The target is an RNA pyrophosphohydrolase from Verrucomicrobiae, and the binder is a 63-residue minibinder.

Target sequence: MASYRPNVAAIFRKPKNGRILIGQRNDFKGCWQFPQGGVDKGEDLIGALQREVEEEVGVPPNLYDIVACRTGYRYKFPKGHLKKGLWCGQEQTYFLCDYWGKKSDIKLDLHVREFATVQWIDPKEFELIWVPKFKRAVFKRVFKDFFGVKPKTRRKQKPVT
Starting binder, the first parent sequence: MRYRLVLEMIDEDGSKLEIFVRRLPNGEYEPRVTIDGNLIGPKGQKPDRNKNELVRLAFAAAV

Here is the predicted structure of the unmutated complex.
Amino acid sequence: MASYRPNVAAIFRKPKNGRILIGQRNDFKGCWQFPQGGVDKGEDLIGALQREVEEEVGVPPNLYDIVACRTGYRYKFPKGHLKKGLWCGQEQTYFLCDYWGKKSDIKLDLHVREFATVQWIDPKEFELIWVPKFKRAVFKRVFKDFFGVKPKTRRKQKPVT
Amino acid sequence: MRYRLVLEMIDEDGSKLEIFVRRLPNGEYEPRVTIDGNLIGPKGQKPDRNKNELVRLAFAAAV
Repeated sequence: MASYRPNVAAIFRKPKNGRILIGQRNDFKGCWQFPQGGVDKGEDLIGALQREVEEEVGVPPNLYDIVACRTGYRYKFPKGHLKKGLWCGQEQTYFLCDYWGKKSDIKLDLHVREFATVQWIDPKEFELIWVPKFKRAVFKRVFKDFFGVKPKTRRKQKPVT
Repeated sequence: MRYRLVLEMIDEDGSKLEIFVRRLPNGEYEPRVTIDGNLIGPKGQKPDRNKNELVRLAFAAAV
């Protein structure tokens, strides 16, 4: 029986205006995502979230409040792909995090660089073409569940700056 | 001081985990944890000045 690798993702939100943090993948510049990563053996979900956030965007836990989360977001890896020999896909838990830090508190190079750059966008401006096809169903659900919006699915647009 | 909701988790089946805290006179936080309105915690979490760590430990114990 195939299993899903546990994964956590952080939706950083500026409480003042509701804009959310997205990062451009350093290894695939056409793709944008939230800070995210696998849950290590013996690691609790919030511990994994805090570790991945600090590794990927350099933000320590005292600069944000986790205010909501939802789980059960599953996607399968592309056909014939098994990560670490055991996983058919990932099951993500998304955490809504109110960010209280400054722009200068985000640091992309304290660890192996995951994101080439980051941007704060209005959730309504998110484009599904920024996401690999196999993850798009999850992103649609996430945006509906957390923001009540449907990401754009039409023609190509430039990433938000 | 009144308990206020600080974290809400909704699982796949629609069950709702809620973590509340109140601030004590000494500046520490005291947690309360419910599932679908039923009190289940804290489970061994003592008051702590570090709210975020308290919430993390209460969440980990509940899930």

Every structure and every outcome described here is computed, not measured, so read each statement about binding as a prediction.

## Positions 7, 8 and 60

Problem: In the parent sequence, the binder's L7 and E8 sit on its first strand. L7 rests against the target's I66 and V67, while the backbone of E8 hydrogen-bonds with V67 and C69. A60, on the binder's helix, touches the target's D44. What happens with L7→A/E8→L/A60→L?

Solution: Predicted affinity decreases sharply, and the parent sequence stays as it was. The model no longer settles on a trustworthy arrangement of the two proteins, so there are no new contacts to compare. One likely factor is that alanine at position 7 offers much less greasy surface to I66 and V67. The three replacements arrive together, so their shares can't be separated.

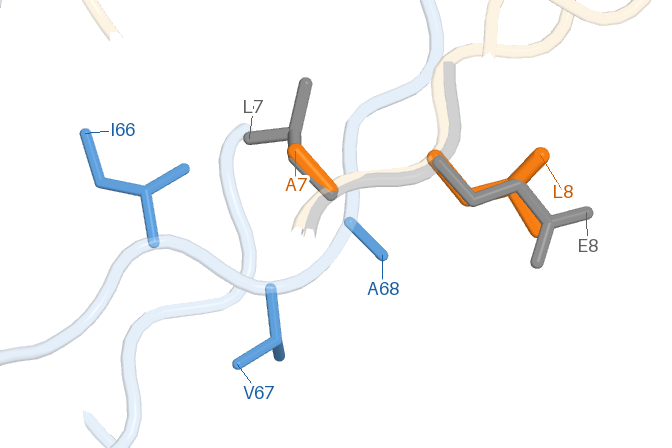
L7→A and E8→L beside the target's I66, V67 and A68, laid onto the parent's pose, with the old side chains in gray, the new ones in orange and the target in blue. Throughout, dashed lines are the polar contacts of just the one model drawn; the description keeps to bonds found in a majority of the models.

## Positions 2 and 6

Problem: R2 lies in a loop near the start of the binder and has no steady contact with the target. V6, on the first strand, only grazes the target's I66 and V67. Does R2→P/V6→A help or hurt?

Solution: Predicted binding is stronger, and both replacements carry forward into the new parent sequence. The contacts say little about why: P2 still touches nothing steadily, and A6 grazes the same two residues as V6 did. The gain may come from the binder's own shape or stability, but that is a guess, and neither replacement can claim it alone.

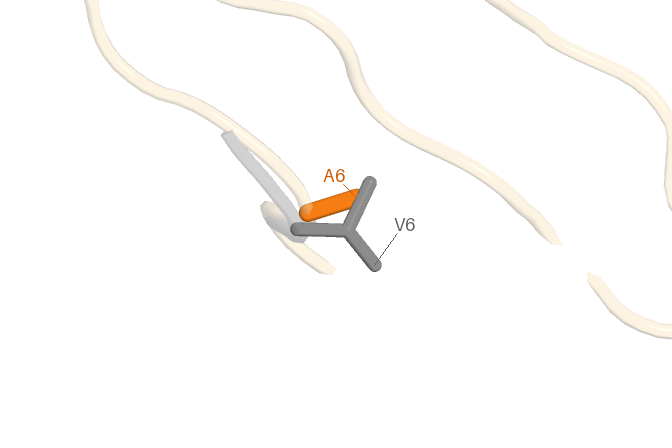
V6→A on the binder's first strand, where no target residue is close enough to be drawn.

## Positions 6, 7 and 56

Problem: The next candidate is A6→G/L7→M/R56→E. A6 still makes only light contact, and L7 now reaches the target's I66, V67 and A68. On the helix, R56 lies against D44 and I46 and forms a salt bridge with D44. Can the interface absorb all three changes?

Solution: It can't, according to the model: predicted affinity decreases sharply and no dependable pose emerges. The parent sequence is kept. Charge offers a plausible reason, since R56→E replaces a positive partner for the target's D44 with a negative one, turning attraction into repulsion. The effects of G6 and M7 remain unknown.

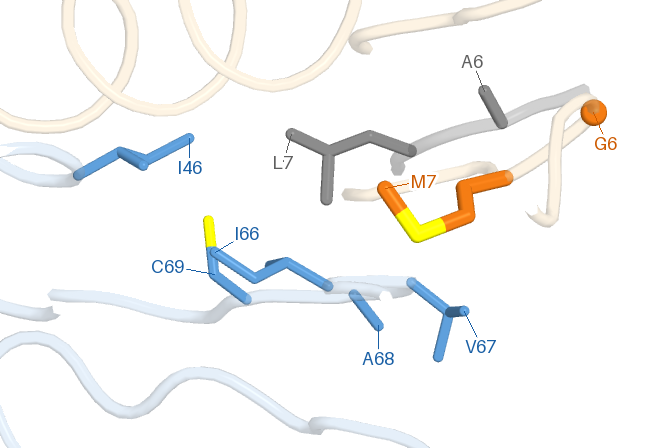
L7→M and A6→G laid onto the parent's pose, near the target's I46, I66, V67, A68 and C69.

## Positions 39 and 48

Problem: L39 is on the binder's fourth strand and D48 is in a loop. Neither has a steady contact with the target. Is L39→P/D48→L therefore harmless?

Solution: Predicted binding is much weaker, so the parent sequence is unchanged. Neither new residue touches the target steadily, and the contacts don't explain the loss. A likely cause lies inside the binder: proline has no backbone N–H to offer a neighboring strand, so it often disturbs a sheet. Being far from the target doesn't make a position free to change.

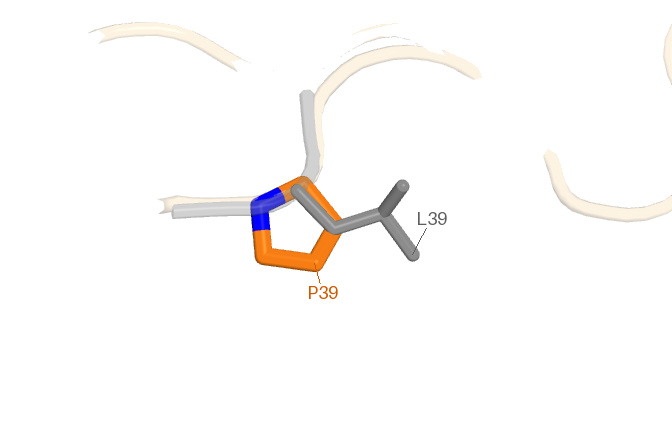
L39→P on the binder's fourth strand, with the old binder laid onto the new pose and no target residue close enough to be drawn.

## Positions 3, 7 and 38

Problem: This candidate combines Y3→F/L7→F/N38→K. Y3 and N38 have no steady contact with the target, while L7 sits against I66, V67 and A68. What does a larger, aromatic side chain do at position 7?

Solution: Predicted affinity increases, and all three replacements join the parent sequence. F7 keeps the three contacts of L7 and adds C69 and F95 of the target. E8 next door also gains contact with A68. The broader aromatic ring probably covers more of this greasy surface. F3 and K38 still touch nothing steadily, though they may contribute in ways the contacts don't show.

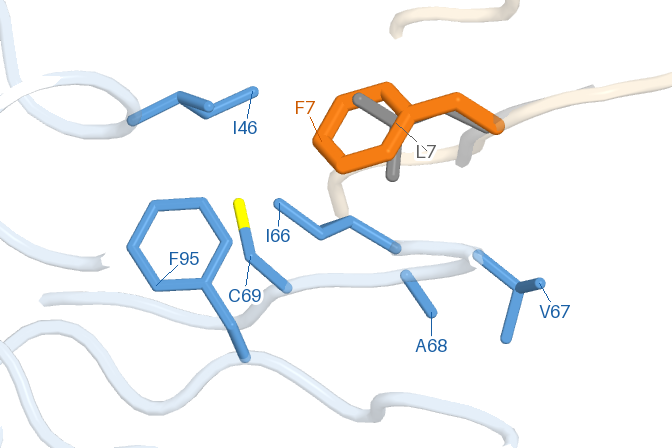
L7→F against the target's I46, I66, V67, A68, C69 and F95.

## Positions 10 and 51

Problem: I10, on the first strand, hydrogen-bonds through its backbone with the target's C69 and lies against R70. K51, at the start of the helix, is only lightly in contact with D65. How does I10→V/K51→E fare?

Solution: Predicted binding is much weaker, and the parent sequence stands. V10 keeps both contacts of I10. E51, however, loses the light contact with D65, and the side chain of N52 trades its hydrogen bond to the backbone of P61 for one to D65. A negative residue near the negative D65 is probably unwelcome, although the small trim at position 10 could also matter.

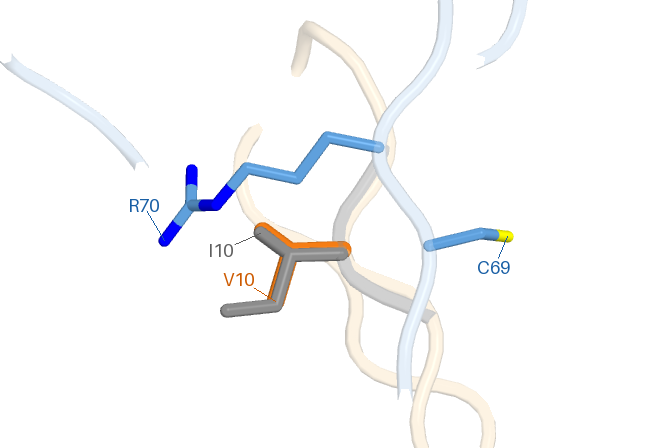
I10→V beside the target's C69 and R70.

## Positions 33 and 52

Problem: V33 sits on the binder's third strand, away from the target. N52, on the helix, uses its side chain to hydrogen-bond to the backbone of the target's P61 and Y64. What follows from V33→P/N52→M?

Solution: Predicted affinity decreases sharply, with no reliable pose to examine, and the parent sequence is retained. Methionine can't replace the hydrogen bonds of N52, but proline within a strand may be just as damaging to the binder's fold. This candidate alone can't say which replacement is responsible.

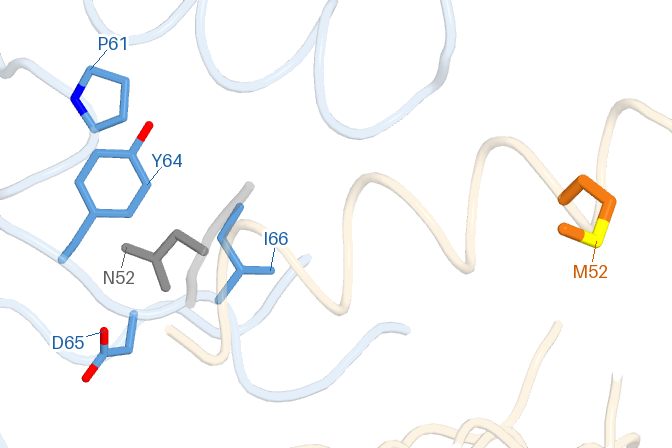
N52→M laid onto the parent's pose, near the target's P61, Y64, D65 and I66.

## Positions 8, 12 and 52

Problem: E12 is in a loop of the binder, where it lies against the target's G72 and forms a salt bridge with R74, despite having the like-charged E91 nearby. Can E8→L/E12→D/N52→T preserve what these positions do?

Solution: Only in part, and predicted binding is much weaker. The parent sequence remains. L8 keeps the backbone hydrogen bonds with V67 and C69 but loses contact with A68. D12 loses both G72 and the salt bridge, yet stays near E91. T52 loses the hydrogen bonds of N52. A new backbone bond between I10 and T71 doesn't make up for this. Aspartate is shorter than glutamate, which may be why it no longer reaches R74.

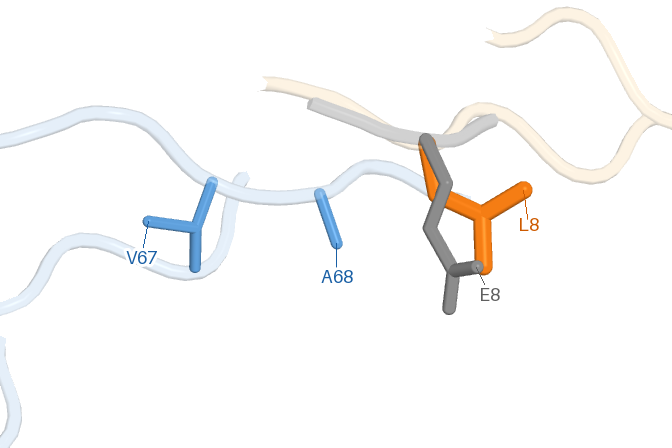
E8→L beside the target's V67 and A68.

## Positions 6, 7 and 12

Problem: Here the candidate is A6→S/F7→L/E12→F. It returns position 7 to leucine, makes position 6 slightly polar and puts an aromatic ring where E12 pairs with the target's R74. Does the interface hold?

Solution: Predicted affinity decreases sharply and the model finds no convincing pose, so the parent sequence is kept. E12→F removes the charge that pairs with R74, a plausible source of trouble. F7→L also gives up the larger ring, and the candidate can't divide the blame.

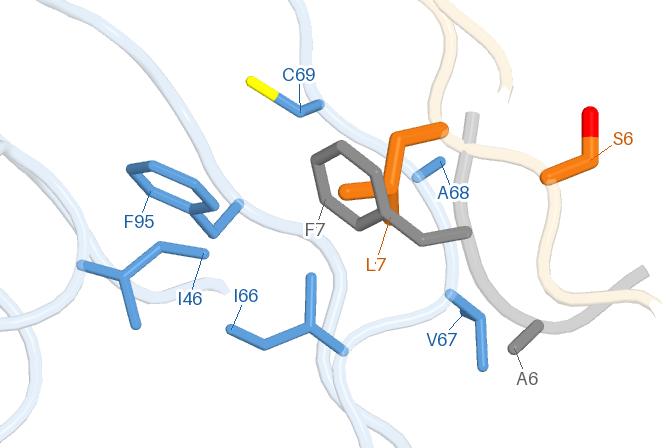
F7→L and A6→S near the target's I46, I66, V67, A68, C69 and F95.

## Positions 59 and 63

Problem: F59, on the helix, nestles among the target's L45, I46, C69 and F95. V63 is the binder's last residue and touches nothing steadily. Is F59→L/V63→E tolerated?

Solution: Predicted binding is weaker, though the drop is less severe than a collapse, and the parent sequence stays. L59 keeps only I46. F7 also loses F95, E8 loses A68 and A60 loses D44. New contacts appear around K51 and N52, including a K51 salt bridge with D65, but they don't compensate. Leucine is probably too small to fill the space of the phenylalanine ring.

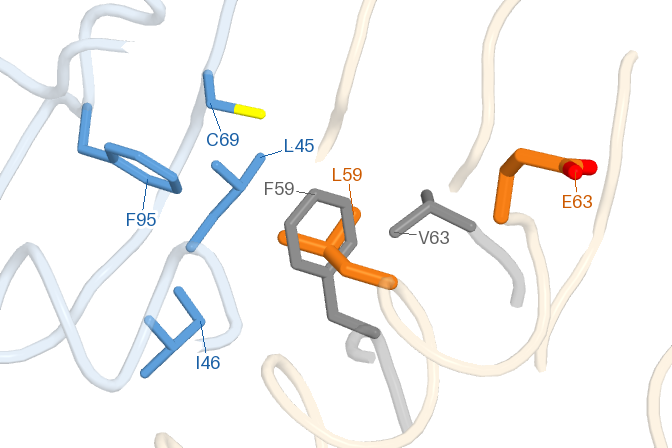
F59→L and V63→E, with the target's L45, I46, C69 and F95.

## Positions 6, 8 and 9

Problem: M9, on the first strand, sits against the target's C69. The candidate A6→E/E8→I/M9→Y changes three nearby positions on this strand. Does more bulk help here?

Solution: Predicted affinity decreases sharply, and the parent sequence is unchanged. Y9 actually gains contact with T71, and I8 keeps the backbone hydrogen bonds. But I8 loses A68, and N52 loses its bond to the backbone of P61. E6 may be a poor fit because it brings a charge close to the greasy I66 and V67. The extra contact at position 9 isn't enough to rescue the set.

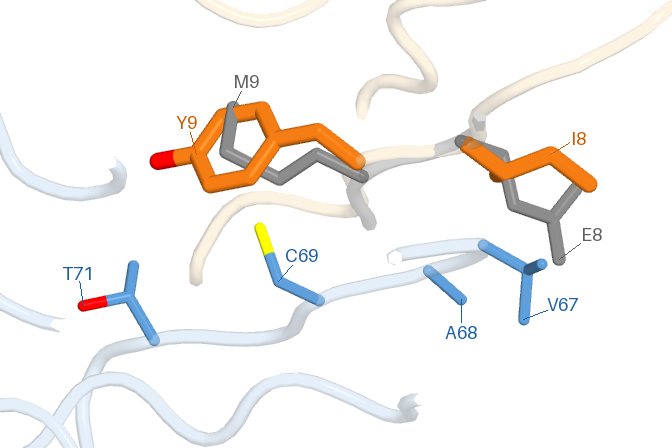
E8→I and M9→Y beside the target's V67, A68, C69 and T71.

## Positions 8, 51 and 60

Problem: E8→R/K51→E/A60→Q reverses two charges and enlarges the small A60 beside the target's D44. Can the binder still dock?

Solution: Not in a pose the model trusts, and predicted binding is much weaker. The parent sequence is kept. As before, E51 would place a negative charge near D65, which probably hurts. Larger side chains at positions 8 and 60 may add to the problem, but nothing here isolates them.

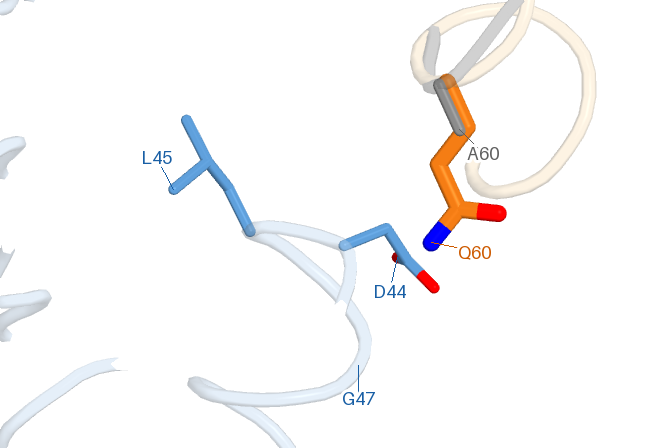
A60→Q laid onto the parent's pose, near the target's D44, L45 and G47.

## Positions 9 and 12

Problem: M9→L exchanges one greasy side chain for another, while E12→T removes a charge. Which contacts survive?

Solution: Predicted affinity decreases sharply, so the parent sequence stands. L9 keeps C69 and adds R70. T12 keeps G72 but loses the salt bridge with the target's R74. The lost charge pairing is the more likely culprit, since contact at position 9 is maintained, although M9→L isn't cleared.

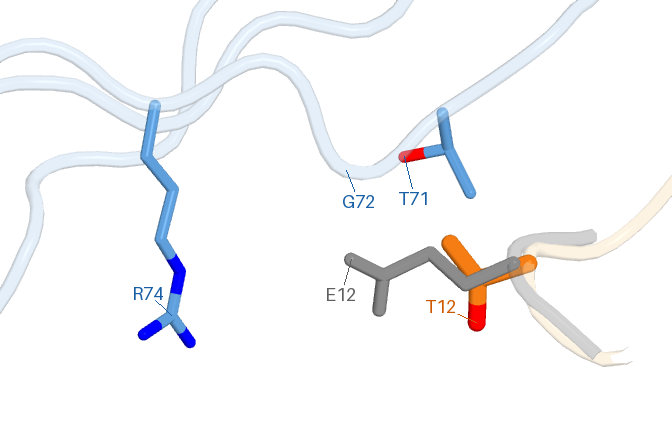
E12→T beside the target's T71, G72 and R74.

## Positions 10 and 59

Problem: I10→F/F59→H puts a ring at position 10 and a more polar ring at position 59. Is being aromatic enough at 59?

Solution: Predicted binding is weaker, again short of a collapse, and the parent sequence remains. F10 keeps the contacts of I10. H59 holds on to L45, I46 and F95 but loses C69, while F7 loses F95 and A60 loses D44. Histidine's polarity probably suits this greasy pocket less well than phenylalanine.

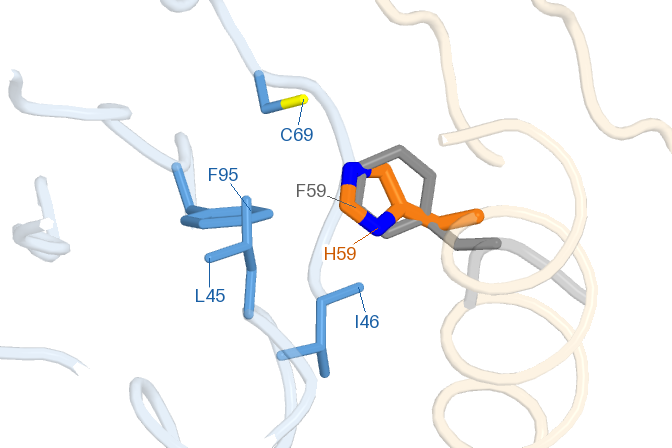
F59→H among the target's L45, I46, C69 and F95.

## Positions 35, 48 and 52

Problem: I35 and D48 have no steady contact with the target, and N52 still hydrogen-bonds to the backbone of P61 and Y64. What does I35→L/D48→Q/N52→M do?

Solution: Predicted affinity increases, and all three replacements enter the parent sequence. M52 gives up those hydrogen bonds and instead lies against D65 and I66. M9 gains T71, and the backbone of I10 gains a hydrogen bond with T71. Methionine's greasy side chain plausibly suits I66. Since N52→M is accepted here, V33→P becomes the stronger suspect in the earlier pairing.

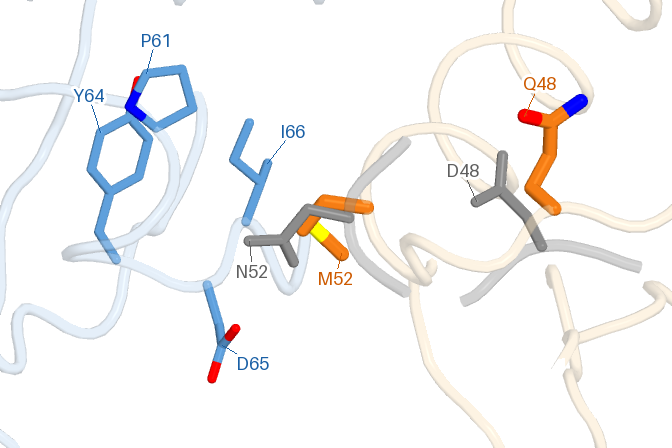
N52→M and D48→Q near the target's P61, Y64, D65 and I66.

## Positions 8, 56 and 59

Problem: The candidate E8→Y/R56→Y/F59→L alters one strand position and two helix positions. Can a tyrosine stand in for R56?

Solution: Predicted binding is much weaker, and the parent sequence is kept. Y8 preserves the contacts of E8. Y56 gains I66, including a hydrogen bond to its backbone, but loses the salt bridge with D44. L59 again keeps only I46, and contacts of F7, M52 and A60 shrink too. Tyrosine carries no positive charge to pair with D44, a likely part of the loss.

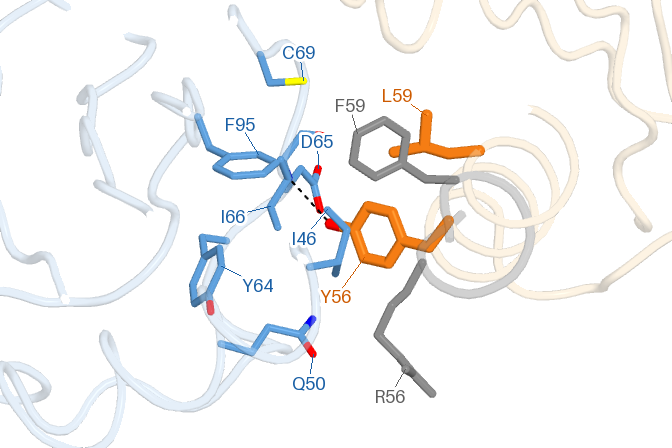
R56→Y and F59→L, with the target's I46, Q50, Y64, D65, I66, C69 and F95.

## The best design

The overall best is the parent sequence with R2→P/V6→A, Y3→F/L7→F/N38→K and I35→L/D48→Q/N52→M combined. Its predicted affinity is far higher than that of the starting binder, and its modelled interface is confident.

Final binder: MPFRLAFEMIDEDGSKLEIFVRRLPNGEYEPRVTLDGKLIGPKGQKPQRNKMELVRLAFAAAV

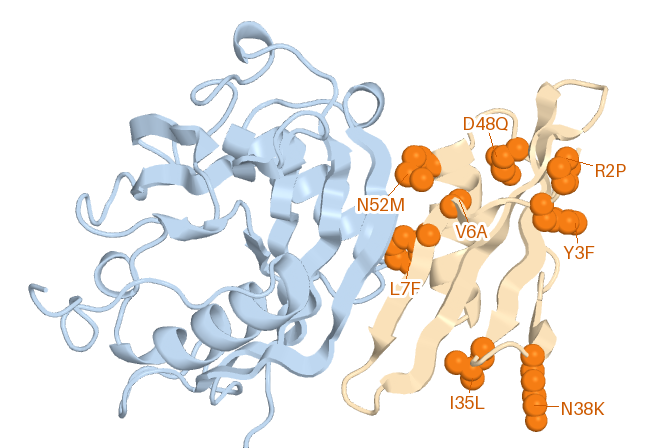
The whole final complex, with the target in pale blue, the binder in pale orange and the side chains that differ from the start as orange spheres.

## What this target wants from a binder

The predictions favor a greasy first strand laid along the target's 66–71 stretch, with phenylalanine at position 7 and backbone hydrogen bonds from positions 8 and 10. Position 9 suits methionine; leucine and tyrosine appear only in losing sets. On the helix, phenylalanine at 59 is the best choice seen, as both leucine and histidine lose contacts. Methionine at 52 works against D65 and I66.

Charge matters at the edges. The models favor a positive residue at 56 to face D44 and a glutamate at 12 to reach R74; every departure from either comes with a large predicted loss, though always alongside other changes. Keep A60 small, and avoid a negative residue at 51, near D65. Be wary of proline in the binder's strands, even away from the target. Glutamate at 8 is also worth keeping, although no candidate tests it alone.